# Fitting a helical minibinder to a thioredoxin family protein

The starting design is a 75-residue helical minibinder that sits against a short helix and the neighboring strands of its target, a thioredoxin family protein from Actinomycetota.

Target sequence: MNVSRRGRRESNSKRRTPALVFVSQQSSGPSRRMESLVAWVKVTQKKRLRVIDVDADENPIVVRSLDVSRIPALVLIKDRRVLGRLEGRATGQQIDDLIRPHLAA

Starting binder: MTEIDREVLELLGLEPLYSGEFGRVFRRMLEEGRDVLSPSEVSEIFLRARRAGRSPEEVYRIFKRELRRARRAAA

Here is the predicted structure of the unmutated complex.
Amino acid sequence: MNVSRRGRRESNSKRRTPALVFVSQQSSGPSRRMESLVAWVKVTQKKRLRVIDVDADENPIVVRSLDVSRIPALVLIKDRRVLGRLEGRATGQQIDDLIRPHLAA
Amino acid sequence: MTEIDREVLELLGLEPLYSGEFGRVFRRMLEEGRDVLSPSEVSEIFLRARRAGRSPEEVYRIFKRELRRARRAAA
């Protein structure tokens, strides 16, 4: 009986959990450096943040829809709004500053 | 359109822009323009027209105008 409500909860949770979209490109040196930083974020924030890896060459619709002009990029989304972004090489501090204000306690 | 495309469009609330007749128009634009327009260029034309509130027919008409321009530039 309670199984059906579990599915509804999961769907609602996905919508309200902020999502960090990482747009990268295999040919970009700056993208490789940021891959390590993003992997750290995935591990440390796995309960409070969704991380979505996007290859810009394979997903041009995403790049255009997010209005990304420089790769690599990070775009933080919650409740259908872009909360912030970093375009180009970013430090761990800049990434933390981007995401931390929007994480649930 | 990939699964990642759909997921990100859902996050932004943009999935309805590609539904129904608009989705059919977008796929036709990709196919018809593939010789002279990249998927990114087709997507830009589509999104600009959709953000301007154009109907599916108007989106396609705008696309055809852009396609003719692109083909003349390539000739």
């Amino acid at each position: 009986m309670n199984v059906s409500r579990r599915g509804r909860r999961e769907s609602n949770s996905k919508r309200r959990t902020p999502a960090l979209v990482f747009v990268s490109q295999q040919s970009s040196g700056p993208s490789r450096r940021m891959e390590s930083l993003v992997a750290w974020v995935k591990v440390t924030q796995k309960k409070r943040l969704r991380v979505i890896d996007v290859d810009a060459d394979e997903n041009p619709i995403v790049v255009r829809s997010l209005d990304v002009s420089r790769i690599p990029a990070l775009v933080l989304i919650k409740d259908r709004r872009v909360l912030g972004r970093l375009e180009g090489r970013a430090t761990g501090q800049q990434i933390d500053d981007l995401i931390r204000p929007h994480l649930a306690a | 359109m990939t699964e990642i495309d759909r997921e990100v469009l859902e996050l932004l609330g943009l999935e309805p822009l590609y539904s129904g007749e608009f989705g059919r128009v977008f796929r036709r634009m990709l196919e018809e323009g593939r010789d002279v327009l990249s998927p990114s260029e087709v997507s830009e034309i589509f999104l600009r027209a959709r953000r301007a509130g154009r109907s599916p027919e108007e989106v396609y008409r705008i696309f055809k105008r852009e396609l003719r321009r692109a083909r003349r530039a390539a000739a």

All structures and outcomes here are computed predictions, untested by experiment.

Binder helix 1 supplies most of the interface. Its V8, L9, L11 and L12 cover a hydrophobic patch formed by target A19, I61, V62, S65, L66 and I77. Binder D5 lies against target I61 and V62, while E7 rests on target I52 and forms a salt bridge with R50. Near the N-terminus, binder T2 and I4 meet target N59. Binder F26 in helix 3 also touches I61, and helix 4 leans on target P60 and R64.

Each variant is compared with its parent, the best design up to that point.

## The acidic residues of helix 1

D5Y makes predicted binding much weaker. The aspartate fits against target I61 and V62, whereas with tyrosine the binder cannot be placed reliably. Those hydrophobic neighbors might seem to invite an aromatic ring, but there is probably too little room for one.

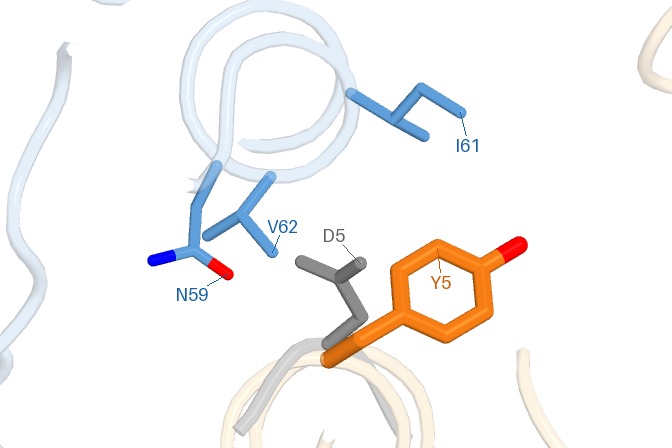
D5Y beside target N59, I61 and V62, with the old side chain in gray, the new one in orange and target residues in blue. Here and below, any dashes link polar atoms that lie close in one sampled model; the description keeps to bonds found in a majority of the models.

E7L leaves predicted binding about the same and is not kept. Leucine gives up the salt bridge to target R50 but still lies on I52; elsewhere, binder L9 and L47 lose touch with target I61 and R64, respectively. The charge at position 7 appears dispensable, perhaps because nonpolar contact with I52 can compensate.

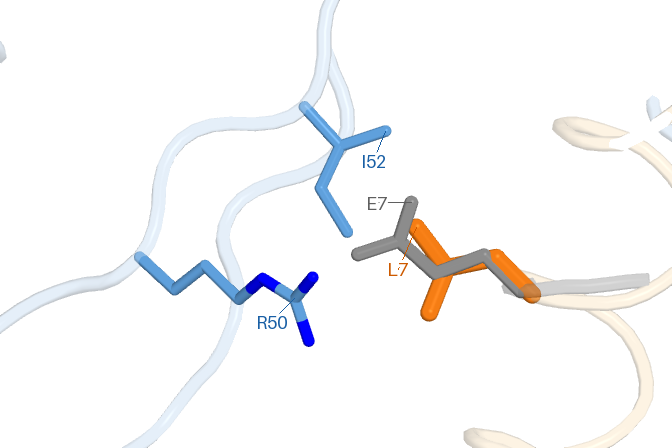
E7L with target R50 and I52.

E7D is computed to be unfavorable. Aspartate keeps the charge, yet the binder's placement becomes uncertain. Taken with the leucine result, this suggests that glutamate's extra methylene matters, giving it the reach and nonpolar surface to meet target I52 as well as R50.

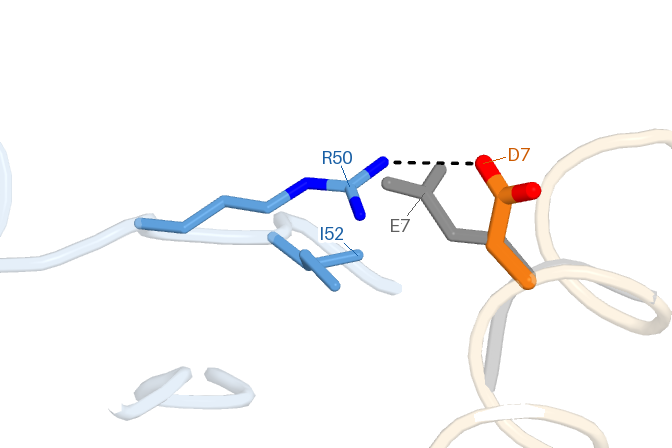
E7D with target R50 and I52.

## Around the two ends of the target helix

With D5E/P39A/V42A, predicted binding is stronger, and this variant becomes the parent. Binder E5 retains target I61 and V62, adds N59 and hydrogen-bonds to the I61 backbone. That is near the start of the target helix, where exposed backbone amides generally welcome a carboxylate.

In binder helix 4, position 39 trades target P60 for S65 and makes a backbone hydrogen bond to D67, while position 42 has no stable contact before or after. Binder Y18 gains target I61 and binder L30 gains R64, although V8, L11 and L12 lose some packing. Since the mutations arrive together, none can take sole credit.

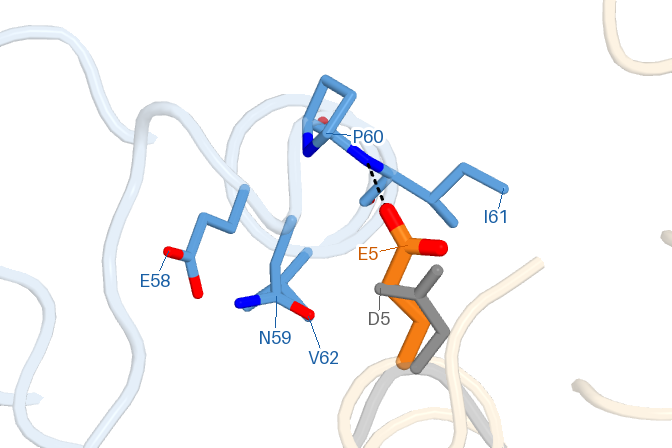
D5E among target E58, N59, P60, I61 and V62.

E5Y/V8A/A39V is computed to be strongly unfavorable. No dependable arrangement of the complex emerges, so only the old contacts can guide us. Tyrosine removes the carboxylate that bonds to target I61, alanine shrinks the side chain covering target V21 and V62, and valine adds bulk beside S65. The earlier D5Y result makes tyrosine a suspect, but the others may contribute.

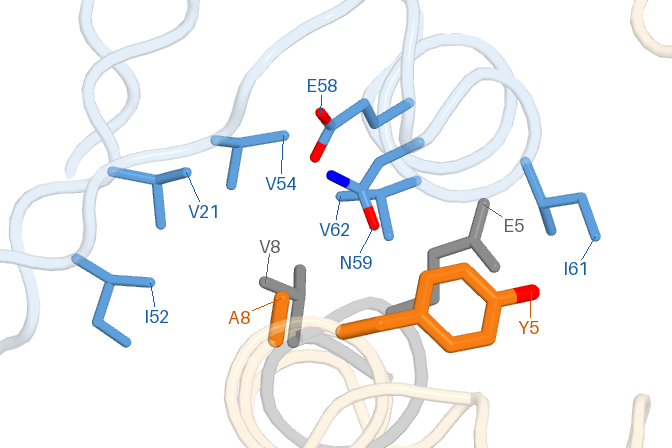
E5Y and V8A with target V21, I52, V54, E58, N59, I61 and V62.

## Binder loops and the rim of the interface

S19E, in a binder loop, strengthens predicted binding and is carried forward. Neither serine nor glutamate holds a contact with the target. Binder L11 regains target I77 while L12 loses target L66, an exchange that does not clearly explain the gain.

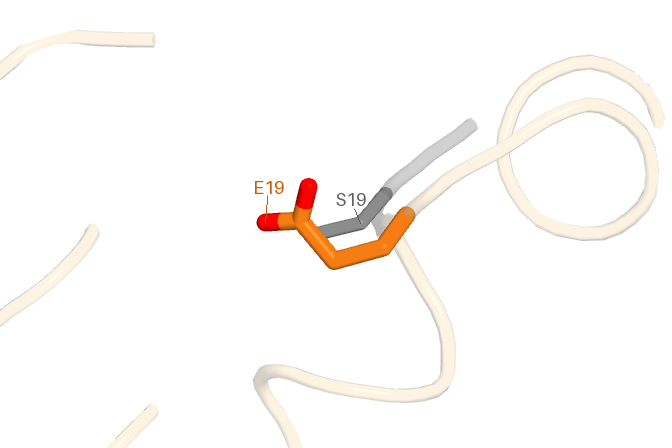
S19E, with no target residue near enough to be drawn.

Predicted binding is far weaker with E5K. Lysine keeps only target V62, giving up N59, I61 and the backbone hydrogen bond. Binder M1, I4 and V8 also lose contacts, though V8 picks up target L66. Lysine cannot accept a hydrogen bond as glutamate does, and its positive charge probably suits the start of a helix poorly.

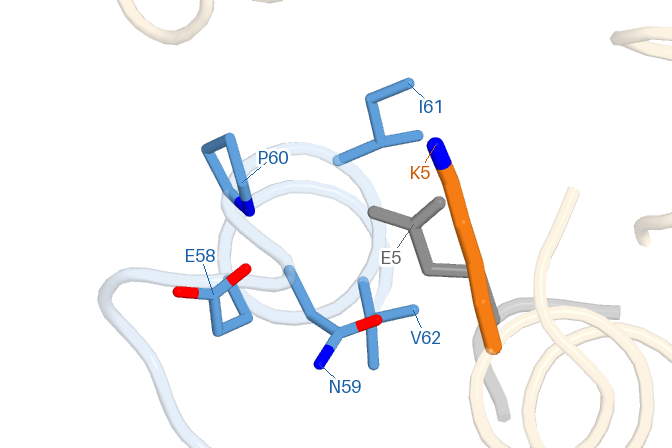
E5K among target E58, N59, P60, I61 and V62.

The combination E7Q/G13N/A39G weakens predicted binding. Q7 loses the salt bridge and only grazes target R50 and I52, and loop position 13 stays in marginal contact with target R80. G39 keeps the backbone bond to target D67 but, lacking a methyl group, no longer rests on S65. New contacts elsewhere, including a hydrogen bond from binder S40 to D67, evidently do not compensate. The losses at positions 7 and 39 are both plausible causes.

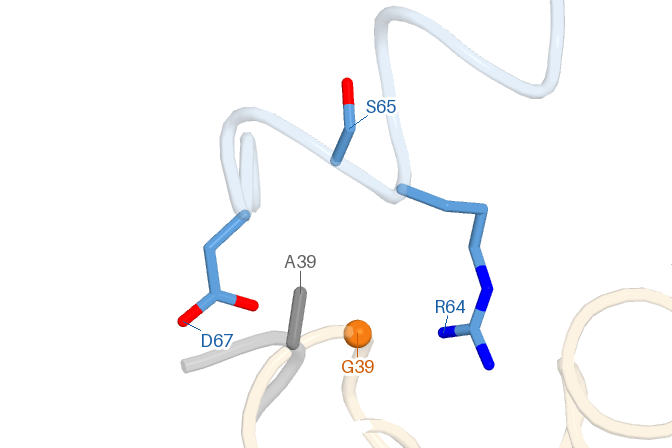
A39G with target R64, S65 and D67.

## Helices 4 and 5

K64L, in binder helix 5, makes no appreciable difference to predicted binding, so the parent stays. Neither side chain engages the target, as fits a position outside the interface.

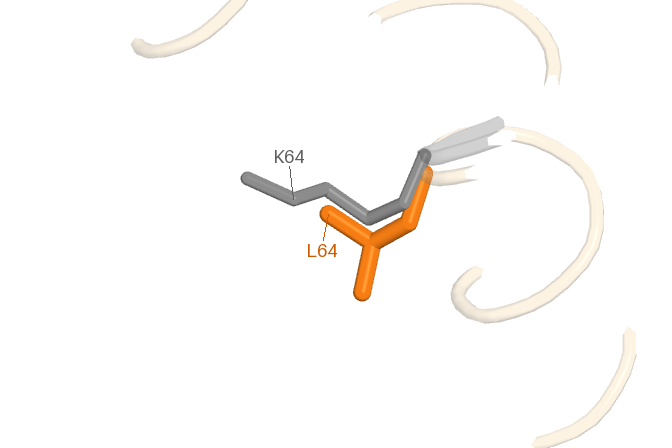
Binder mutation K64L, with no target residue within drawing range.

A42V is computed to be favorable and gives the new parent. It restores the starting valine in helix 4, which just brushes target R64 where alanine had no lasting contact. So light a touch explains little, and valine may instead help support the binder's own helices. The reversal also suggests that the earlier triple mutation owed its gain to D5E, P39A or both.

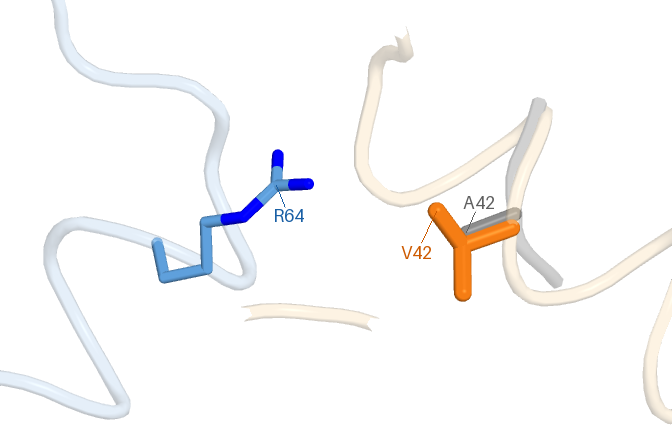
A42V near target R64.

## In and around the contacts with target I61 and R64

L9I gives weaker predicted binding. Both isomers touch target I61, but binder L11 now loses target I77 as L12 gains target L66. Isoleucine branches closer to the backbone, which may alter how helix 1 settles onto the hydrophobic patch.

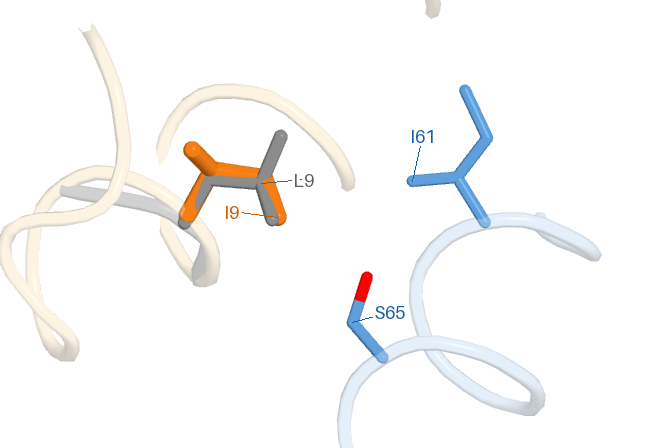
L9I with target I61 and S65.

L47R, in helix 4, is computed to be highly unfavorable. Although L47 touches target R64 in the starting design, it has no persistent target contact in this parent, and neither does arginine. Binder V8 and L12 even gain target L66, so the contacts do not account for the penalty. A charge here may disturb the binder's internal packing.

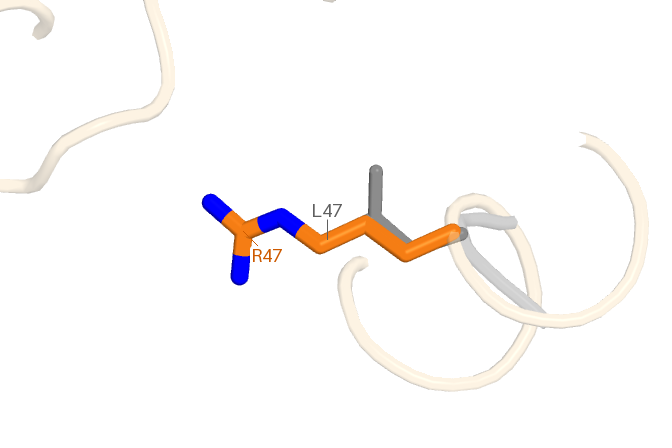
L47R, with the old binder laid onto the new pose and no target residue close enough to draw.

Y18R weakens predicted binding sharply. The tyrosine reaches from helix 2 to target I61, whereas arginine finds no stable partner on the target. Binder M1 and L9 also lose I61, and E5 loses its hydrogen bond to that residue's backbone, while V8 and L12 gain contacts farther along the target helix. The ring seems to help organize the whole cluster around I61, a job for which a flexible, charged side chain is ill suited.

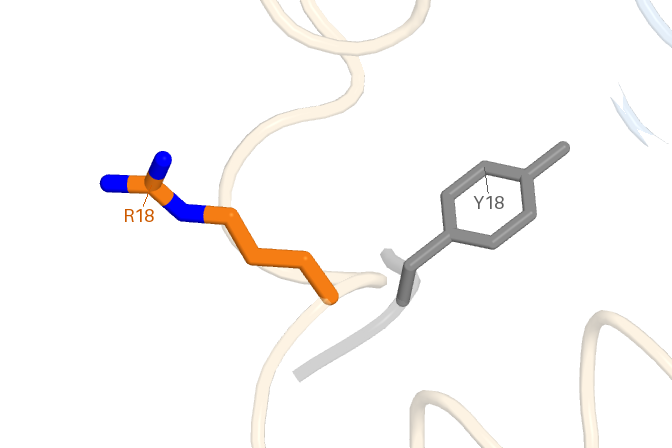
Y18R, with the old binder superposed on the new pose and no target residue close enough to draw.

## The outer helices and position 5

K64L, now made in the parent carrying V42, is again neutral for predicted binding and is left out. Binder position 64 still makes no sustained contact with the target, whether charged or hydrophobic.

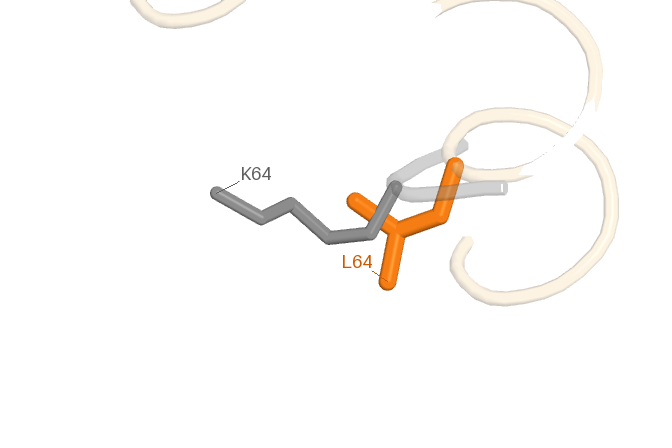
Binder mutation K64L, with no target residue near enough to show.

E5K in this same parent makes predicted binding much weaker. Once more, lysine retains only target V62 and the bond to the I61 backbone disappears. This time the binder also shifts, with M1, T2 and I4 losing their holds on target I61, N59 and V54, respectively. The repeat supports the idea that E5 anchors the binder's N-terminal end.

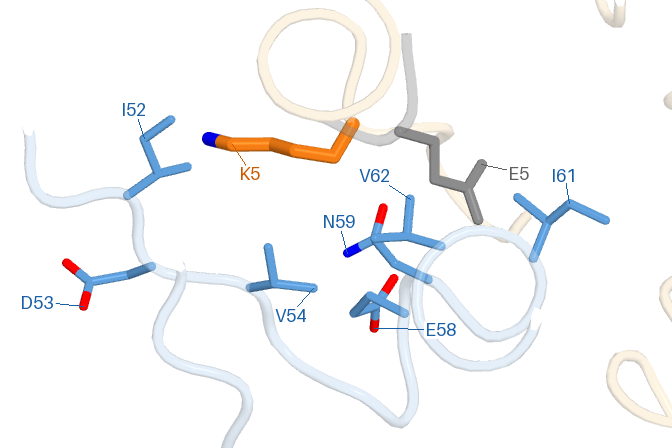
E5K with target I52, D53, V54, E58, N59, I61 and V62.

Predicted binding is essentially unchanged by S43A in helix 4, and the mutation is not adopted. Neither residue holds on to the target. Binder V8 and L12 gain target L66, but those contacts also appear in much poorer variants and seem a weak guide to the outcome.

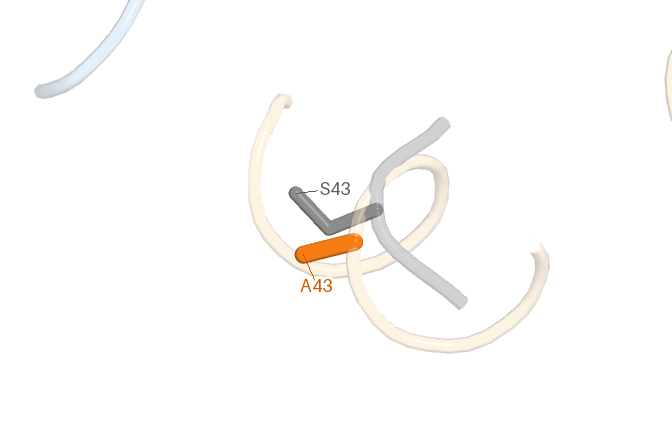
S43A, with no target residue within drawing range.

## The interface as a whole

The best design carries D5E/S19E/P39A, with position 42 back to valine. Its predicted binding is much stronger than that of the starting design, and its interface is modelled with confidence.

Final binder: MTEIEREVLELLGLEPLYEGEFGRVFRRMLEEGRDVLSASEVSEIFLRARRAGRSPEEVYRIFKRELRRARRAAA

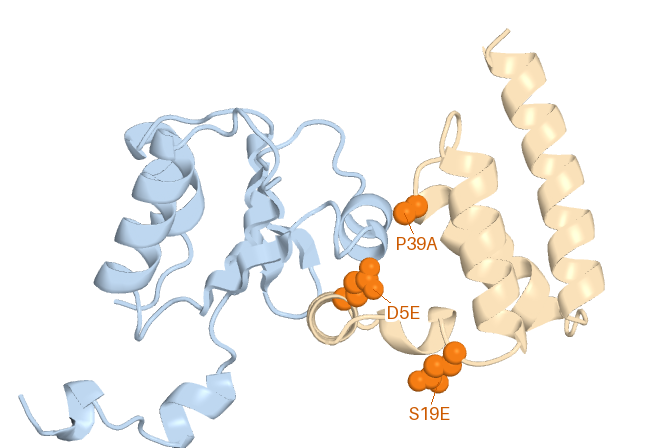
The final complex, with the target in pale blue, the binder in pale orange and the side chains that differ from the start as orange spheres.

The predictions favor a binder that surrounds target I61 and engages both ends of its helix. At one end, glutamate is the preferred residue tried at binder position 5, bonding to the I61 backbone while binder M1, L9 and the aromatic Y18 gather around that residue. At the other, binder L30, R34 and L37 meet target R64, and a small alanine at position 39 contacts target S65 and D67, though its contribution is never isolated.

Along helix 1, nonpolar I4, V8, L11 and L12 cover the target's strands. Position 7 appears to need a side chain that lies well on target I52, with glutamate and leucine both serving. Away from the main contacts, the predictions prefer binder E19, V42 and L47, for less certain reasons.

The changes to avoid are tyrosine or lysine at binder position 5, aspartate at 7, isoleucine at 9, and arginine at 18 or 47.